# Designing a minibinder against NinB

The target was the NinB protein.

Target sequence: MSERIFRINEQAGLRAAFLAAWNLAGGMIGKAKHGLEIVVRPMKEKRSVAQNRRYHALIRELSAIAWLDGRQYSKEAWHEWAKQEFIGWEDLPNGQRRGISTTTLSIEDFGNYMTQIEQWAASNGWPLMMEHAA

Starting binder sequence: MSKEELISFMIDGFALLAHWEEKGPIANEKEYQYSKALFNRMKNAGLKKSDDPDLFLTYESIEAQIFLYKHP

The predicted pose of the binder on its target:
């Protein structure tokens, strides 16, 4: 029994999933003995494309609004700082540190990591995208 | 932006989003270069949220994916 699952975790994915399902069904309809069935049901677990979008927006906004000691830092710098501050680091041979990759985090821990950044930024007077999320 | 151009971005962008939902994030340099090129074409065309909100969210998702591929 061959079943294809097209996952939708946000409104933007809706068109893409149904286009993929349309193309698949068009190739199958004449070959299926009893026709086809399309099932729409709530997803039990979803991959975090939306989390990645939220994270990048947080880091980008932080780079745009935060001023430390008279200067701004790039989103790359804030990303590296945030990893070291809220995830951890490893030592490098040159005596510097590298933040532990966000890919080591579970979905839940990545969500908690983003919340820590938001809370830290708000405590410094830089409310990031929180007004619509709160 | 022309209607034909907008439809082209929808086809390519929504297909890329569907790919990530099925297979996971950008896995190699070839996918990265494709995603970056598509992002740059959308950006250079001046894509705005008002053109299509779903496509604009996809555009933002593409930007995040290419960033996190280079800066995991």
């Amino acid at each position: 029994m061959s079943e294809r699952i097209f996952r939708i975790n946000e409104q933007a994915g809706l068109r893409a999933a149904f286009l993929a399902a349309w193309n698949l069904a068009g190739g199958m309809i004449g070959k299926a003995k009893h026709g086809l069935e399309i099932v729409v049901r709530p997803m039990k677990e979803k991959r975090s494309v939306a989390q990645n979008r939220r994270y990048h927006a947080l880091i980008r906004e932080l780079s745009a609004i935060a001023w430390l000691d008279g200067r701004q830092y790039s989103k790359e710098a804030w990303h590296e700082w945030a990893k070291q501050e809220f995830i951890g680091w490893e030592d490098l041979p040159n005596g510097q540190r590298r933040g532990i990759s966000t890919t080591t985090l579970s979905i839940e821990d990545f969500g908690n990591y983003m919340t820590q950044i938001e809370q830290w930024a708000a405590s410094n007077g830089w409310p990031l995208m929180m007004e619509h999320a709160a | 932006m022309s209607k034909e151009e907008l439809i082209s971005f929808m086809i390519d962008g929504f297909a890329l989003l569907a790919h990530w939902e099925e297979k996971g994030p950008i896995a190699n340099e070839k996918e990265y270069q494709y995603s970056k090129a598509l992002f740059n074409r959308m950006k250079n065309a001046g894509l705005k949220k008002s053109d299509d909100p779903d496509l604009f969210l996809t555009y933002e998702s593409i930007e995040a994916q290419i960033f996190l591929y280079k800066h995991p």

All structures and changes in binding described here were predicted by computer, and none was measured experimentally.

## The binder's third helix

Trial 1 changed the binder's Ala18 to Met, Phe67 to Ser and Pro72 to Thr. In silico, it heavily underperformed the starting design, which remained the parent sequence (the best design so far). No reliable binding pose emerged. Phe67 had nestled against NinB's His56, Lys75, Glu76 and His79, and a small, polar serine probably could not fill that space, though the other replacements may have contributed.

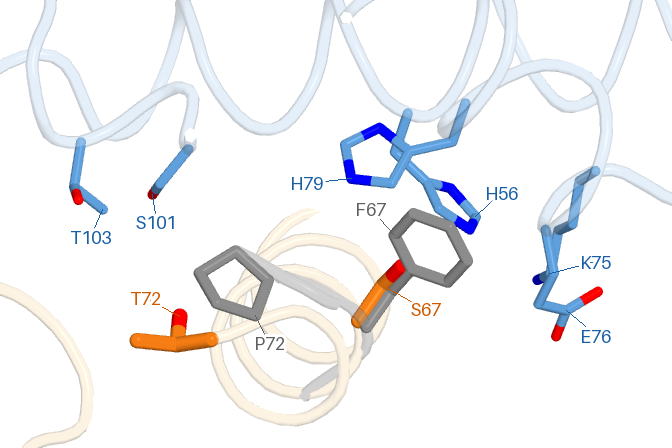
Phe67 to Ser and Pro72 to Thr, overlaid on the parent pose, with old side chains gray, new ones orange and NinB residues, including His56 and His79, blue. Only one of the repeated predictions is pictured each time, with dashes for its possible hydrogen bonds; the text goes by what most predictions agree on, which may be fewer bonds.

Trial 2 paired Glu63 to Tyr with Phe67 to Thr and underperformed by a wide margin. Again the binder could not be placed with confidence. Besides the ring at 67, it gave up the carboxylate that had bridged NinB's Arg60 and Lys75, and either loss could have mattered.

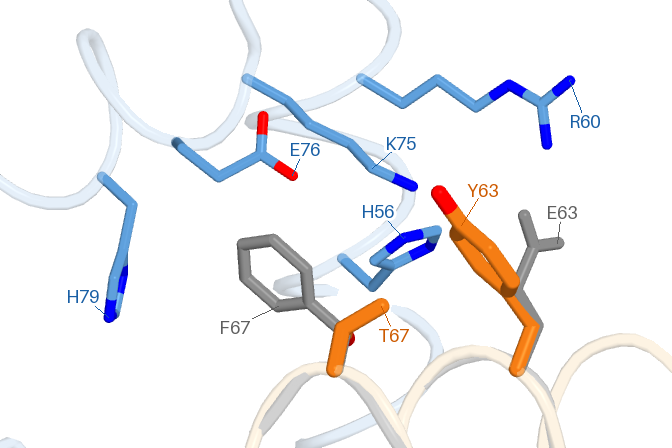
Phe67 to Thr and Glu63 to Tyr, overlaid on the parent pose beside NinB's His56, Arg60 and Lys75.

Trial 3, Asp54 to Glu and Leu68 to Ile, roughly matched the parent sequence and was not kept. Position 54 lost its salt bridge to NinB's Arg15, suggesting that this pair was dispensable. Ile68 still rested against NinB's Asn52 but no longer against Tyr55, while the binder's Trp20 gained contact with NinB's Val49.

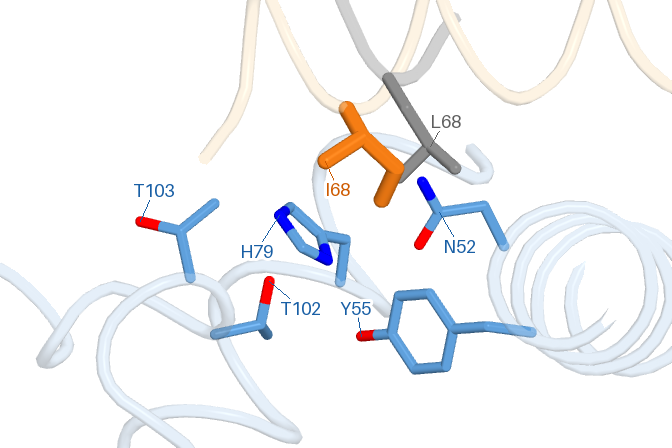
Leu68 to Ile beside NinB's Asn52 and Tyr55.

Trial 4 combined Pro25 to Thr, Leu57 to Tyr and Glu60 to Tyr, and it underperformed. Both tyrosines found partners, Tyr57 adding NinB's Glu10 and Tyr60 hydrogen bonding to NinB's Arg60. However, the target's Arg53 lost its packing with binder position 60 and its hydrogen bond with the binder's Ser61. Disturbing that arginine may have cost more than the rings supplied.

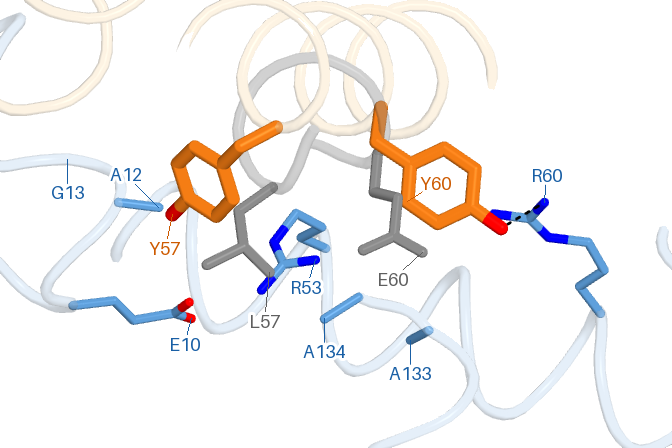
Leu57 to Tyr and Glu60 to Tyr near NinB's Glu10, Arg53 and Arg60.

## The binder's tail, its first loop and the adjoining helices

Trial 5 introduced Lys23 to Tyr, Lys30 to Glu and His71 to Phe. This variant outperformed the parent sequence in silico, and all three replacements were carried forward. Their own contacts explained little: Tyr23 only grazed NinB's Lys46, Glu30 had no consistent partner, and Phe71 met NinB's Glu76 and His79 just as histidine had. Elsewhere, the binder's Glu60 gained a salt bridge to NinB's Arg60. Removing two lysines and adding an acid may have suited a site rich in positive charge.

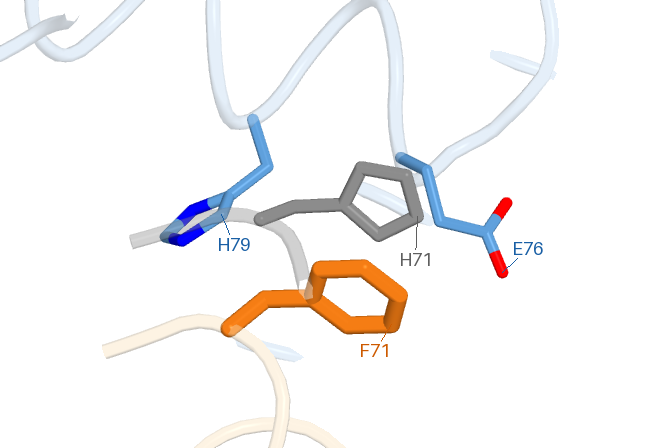
His71 to Phe beside NinB's Glu76 and His79.

Trial 6, Gln65 to Ser with Phe67 to Leu, underperformed severely. The prediction gave no dependable pose. Since Gln65 had only brushed NinB's Val49 and Asn52, position 67 was the likelier cause. Leucine is hydrophobic too, so the size and flat face of phenylalanine may be what counted.

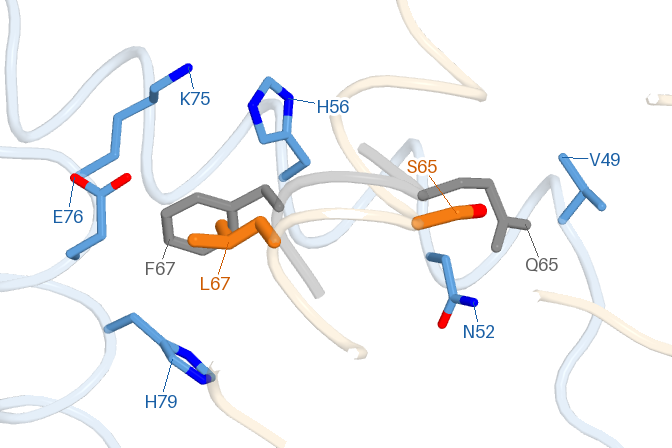
Phe67 to Leu and Gln65 to Ser with NinB's Asn52, His56, Lys75, Glu76 and His79.

Trial 7 changed Pro25 to Asp and Leu57 to Glu. It outperformed the parent sequence and took its place. Where proline had merely skimmed NinB's Arg47, Asp25 hydrogen bonded to NinB's Asn52. Glu57 preserved leucine's packing against NinB's Arg53 and added a salt bridge. Glutamate can do both because its methylene groups lie along an arginine while its carboxylate pairs with the charged tip.

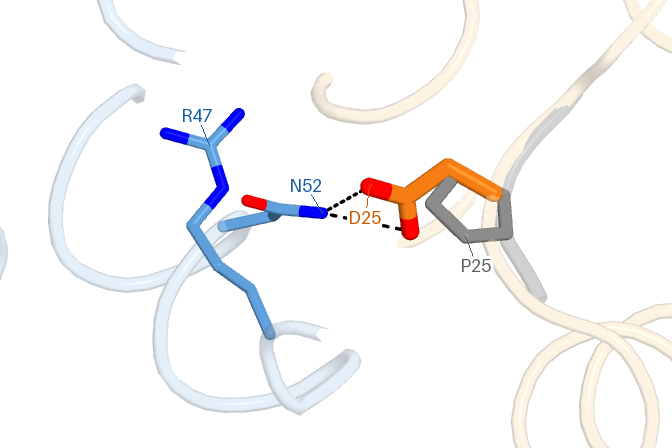
Pro25 to Asp near NinB's Arg47 and Asn52.

Trial 8 made the replacements Glu30 to Ser, Phe67 to Gln and Pro72 to Leu, and it greatly underperformed. As in every earlier trial that removed Phe67, no convincing complex was predicted. That replacement was never made alone, but the pattern pointed to the ring as an anchor.

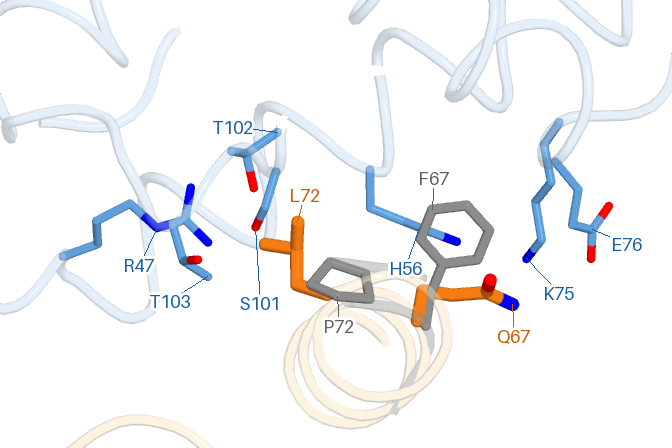
Pro72 to Leu and Phe67 to Gln, overlaid on the parent pose near NinB's His56, Lys75, Glu76 and Ser101.

In trial 9, Ala64 to Phe and Pro72 to His together underperformed sharply. Phe64 added NinB's Tyr55 to alanine's contacts, and His72 exchanged a backbone hydrogen bond to NinB's Lys83 for bonds to its Ser101 and Thr102. Meanwhile, the binder's Glu60, Glu63 and Phe67 lost interactions with NinB's Arg53, Arg60 and His56, respectively. A bulky residue at 64 plausibly kept the helix from seating closely.

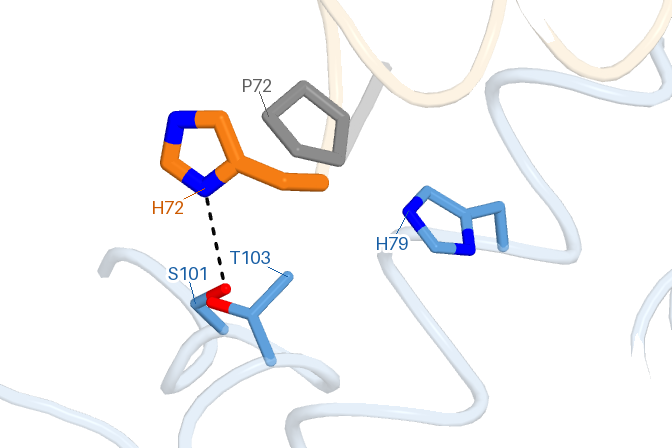
Pro72 to His near NinB's His79, Ser101 and Thr103.

Trial 10, Glu57 to Gln and Leu68 to Asp, underperformed the parent sequence by a long way. Gln57 lay against NinB's Arg53 without the salt bridge. Asp68 paired with NinB's Arg47 but abandoned leucine's packing against the target's Asn52 and Tyr55, and the binder's Asp25 lost its bond to Asn52. The new charge pair apparently could not compensate.

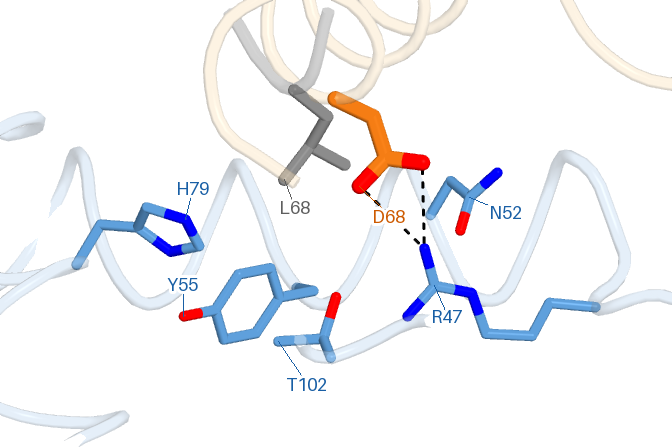
Leu68 to Asp among NinB's Arg47, Asn52 and Tyr55.

Trial 11 reverted Tyr23 to Lys and Phe71 to His. It performed on a par with the parent sequence, which was retained. Lys23 lightly touched NinB's Lys46, and His71 kept the packing with NinB's Glu76 and the backbone bond to His79, which needs no particular side chain. This hinted that Glu30 mattered in trial 5, although the background had since changed.

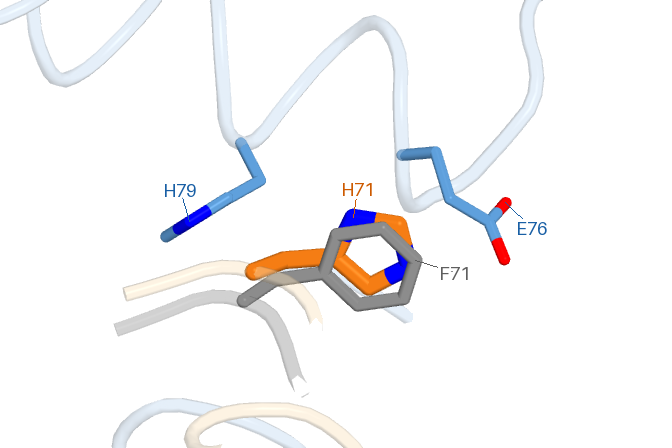
Phe71 to His beside NinB's Glu76 and His79.

Trial 12 combined Glu63 to Asn with Pro72 to Tyr and underperformed in silico. Tyr72 held the backbone bond to NinB's Lys83 and added contact with its Ser101. Neutral Asn63 still touched NinB's His56 but lost the salt bridges to Arg60 and Lys75, making the missing charge the more likely explanation.

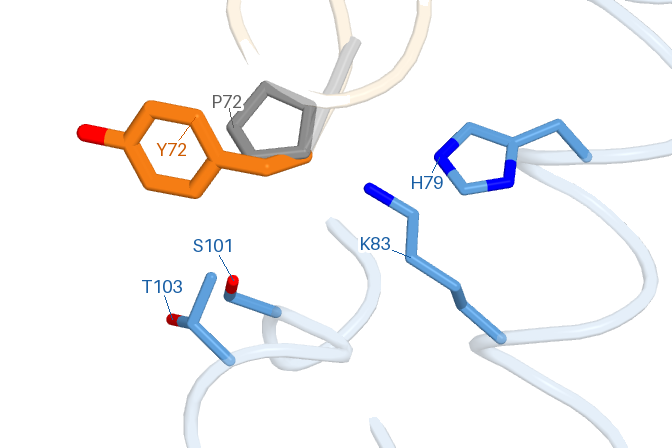
Pro72 to Tyr near NinB's Lys83 and Ser101.

Trial 13 brought together Glu21 to Leu, Asp25 to Trp and Leu68 to Gln. It underperformed heavily. Position 21 let go of NinB's Lys46 and Val49, and Trp25 spread over the target's Arg47, Val49 and Asn52 without aspartate's hydrogen bond. Gln68 bonded to NinB's Arg47 and Thr102 instead of packing against Asn52 and Tyr55. The damage could not be assigned to any one replacement.

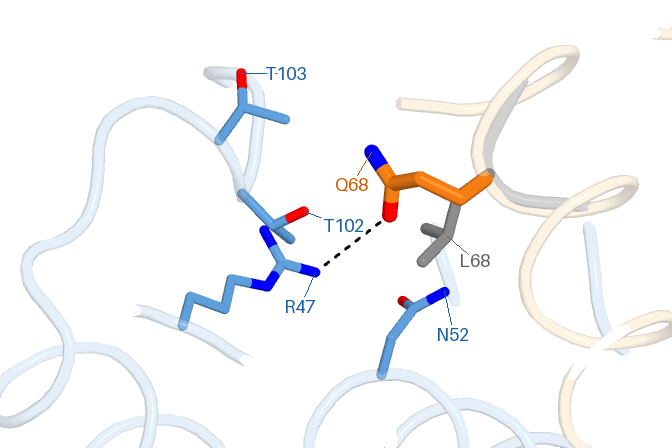
Leu68 to Gln near NinB's Arg47, Asn52 and Thr102, with the old binder overlaid on the new pose.

## Charged and polar positions around the interface

Trial 14 changed Glu57 to Gln, Glu63 to Asp and Phe71 to His. It came out about level with the parent sequence and was not adopted. The shorter Asp63 lost the salt bridge to NinB's Lys75 but kept the one to Arg60, so, judging by trial 12, an acid seemed to be the main requirement there. His71 preserved the existing contacts. Gln57 again lacked the bridge to NinB's Arg53, and its tolerance here implicated Asp68 in trial 10.

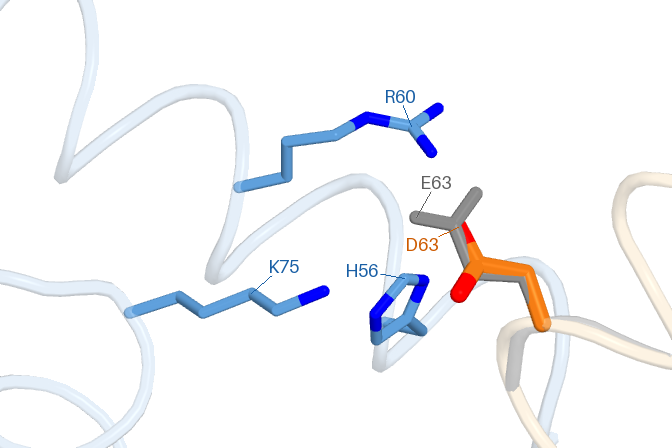
Glu63 to Asp beside NinB's His56, Arg60 and Lys75, with the old binder overlaid on the new pose.

Trial 15, Leu17 to Trp and Asn28 to Arg, made no appreciable difference, so the parent sequence stood. Tryptophan leaned on NinB's Val49 as leucine had, and previously unengaged position 28 formed a salt bridge with NinB's Glu3. Such pairs often add little when water competes for both charges, which may have applied here.

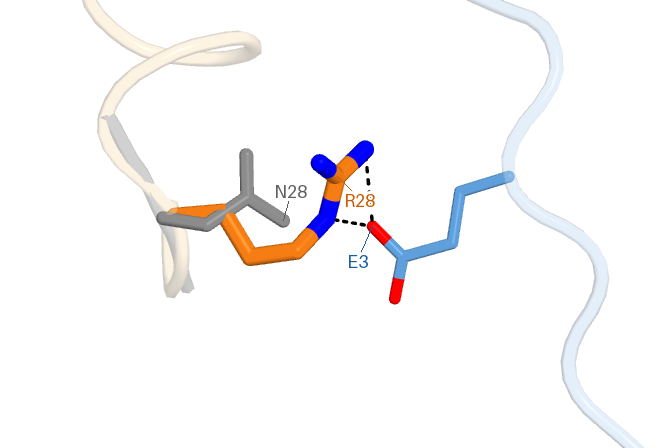
Asn28 to Arg beside NinB's Glu3, with the old binder overlaid on the new pose.

In trial 16, Asp25 to Pro and Glu57 to Ile underperformed. Proline lost the hydrogen bond to NinB's Asn52. Isoleucine still touched NinB's Arg53, but that arginine's salt bridge moved to the binder's Glu60 and its bond with the binder's Ser61 disappeared. Since trial 14 had tolerated an uncharged residue at 57, Asp25 looked like the more valuable replacement from trial 7, although neither was tested alone.

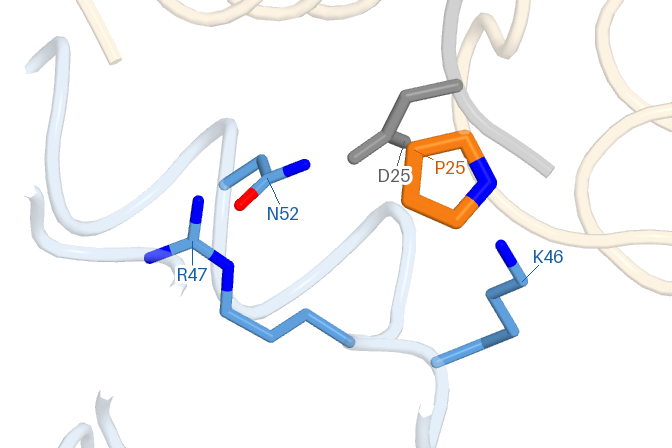
Asp25 to Pro near NinB's Lys46, Arg47 and Asn52.

Trial 17 introduced Gln33 to Glu and Lys70 to Glu. The variant outperformed the parent sequence in silico, and both replacements were kept. Neither position made a lasting target contact before or after, so any explanation is indirect. The binder's Asp25 gained packing and a salt bridge with NinB's Arg47, and its Tyr23 settled against NinB's Arg7. As in trial 5, a more negative binder may have better complemented the basic surface.

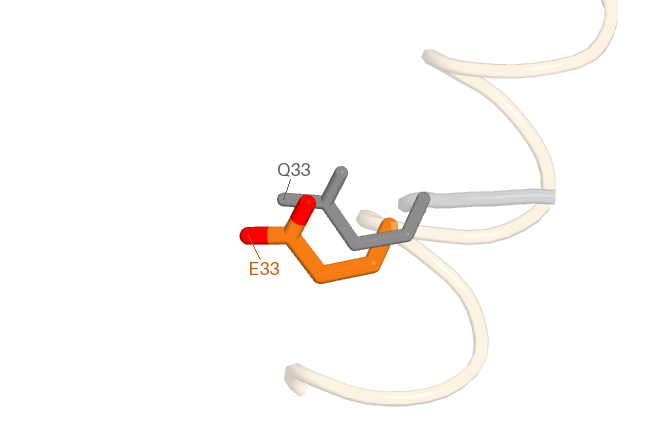
Gln33 to Glu, with no NinB residue near enough to be drawn.

Trial 18 paired Glu60 to Trp with Gln65 to Phe and greatly underperformed. Trp60 lay against NinB's Arg60 and His132, giving up the salt bridge to Arg60 and the packing with Arg53. Gln65 had been hydrogen bonding to NinB's Asn52 in this parent sequence, whereas phenylalanine found no stable partner. The binder's Asp25 also lost its hold on NinB's Arg47 and Asn52, suggesting that the rings had disrupted a connected polar network.

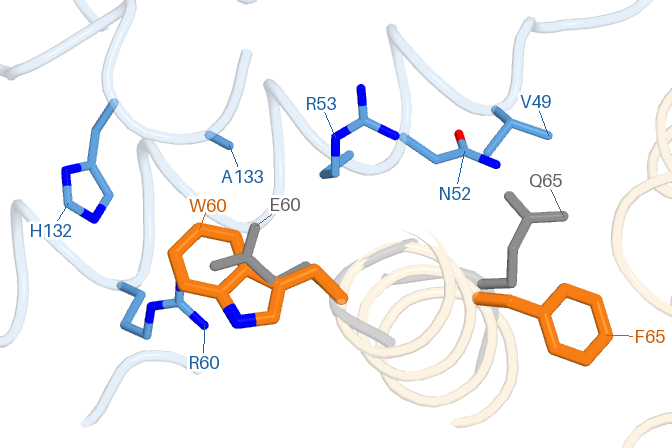
Glu60 to Trp and Gln65 to Phe near NinB's Asn52, Arg53, Arg60 and His132.

Trial 19, Glu30 to Asp and Leu68 to Glu, underperformed by a large margin. Position 30 lost only a glancing contact with NinB's Ser2. Glu68 left NinB's Tyr55 and engaged its Arg47, Asn52 and Thr103, while the binder's Asp25 lost Arg47 and Asn52. The new acid appeared to take over Asp25's partners while sacrificing leucine's packing.

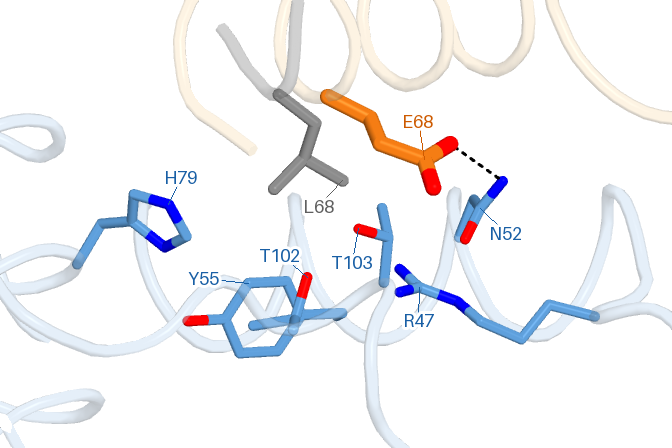
Leu68 to Glu among NinB's Arg47, Asn52, Tyr55 and Thr103.

## The whole interface

The best design came from trial 17 and far outperformed the start in silico. It carried Lys23 to Tyr, Pro25 to Asp, Lys30 to Glu, Gln33 to Glu, Leu57 to Glu, Lys70 to Glu and His71 to Phe, and its interface was predicted with confidence.

Final binder sequence: MSKEELISFMIDGFALLAHWEEYGDIANEEEYEYSKALFNRMKNAGLKKSDDPDLFETYESIEAQIFLYEFP

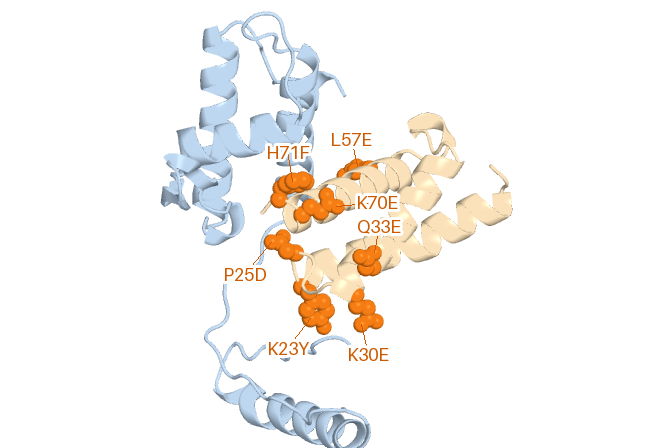
The final complex, with NinB pale blue, the binder pale orange and side chains that differ from the start as orange spheres.

The predictions favor a binder whose third helix presents Phe67 to NinB's His56, Lys75, Glu76 and His79, with a small residue at 64 and leucine or isoleucine at 68. Around this core they favor acids: Asp25 facing NinB's Arg47 and Asn52, Glu60 facing its Arg53 and Arg60, and glutamate or aspartate at 63 facing its Arg60. Extra negative charge outside the contact surface also appeared helpful, while binder positions 17, 23, 57 and 71 allowed some variation.

The replacements to avoid, as far as these combined trials showed, are those that remove the ring at 67, put a polar residue at 68, neutralize 63 or bring bulky aromatics to 60, 64 or 65. New contacts generally did not improve predicted binding when they came at the expense of this core or of the hydrogen bond from the binder's Asp25 to NinB's Asn52.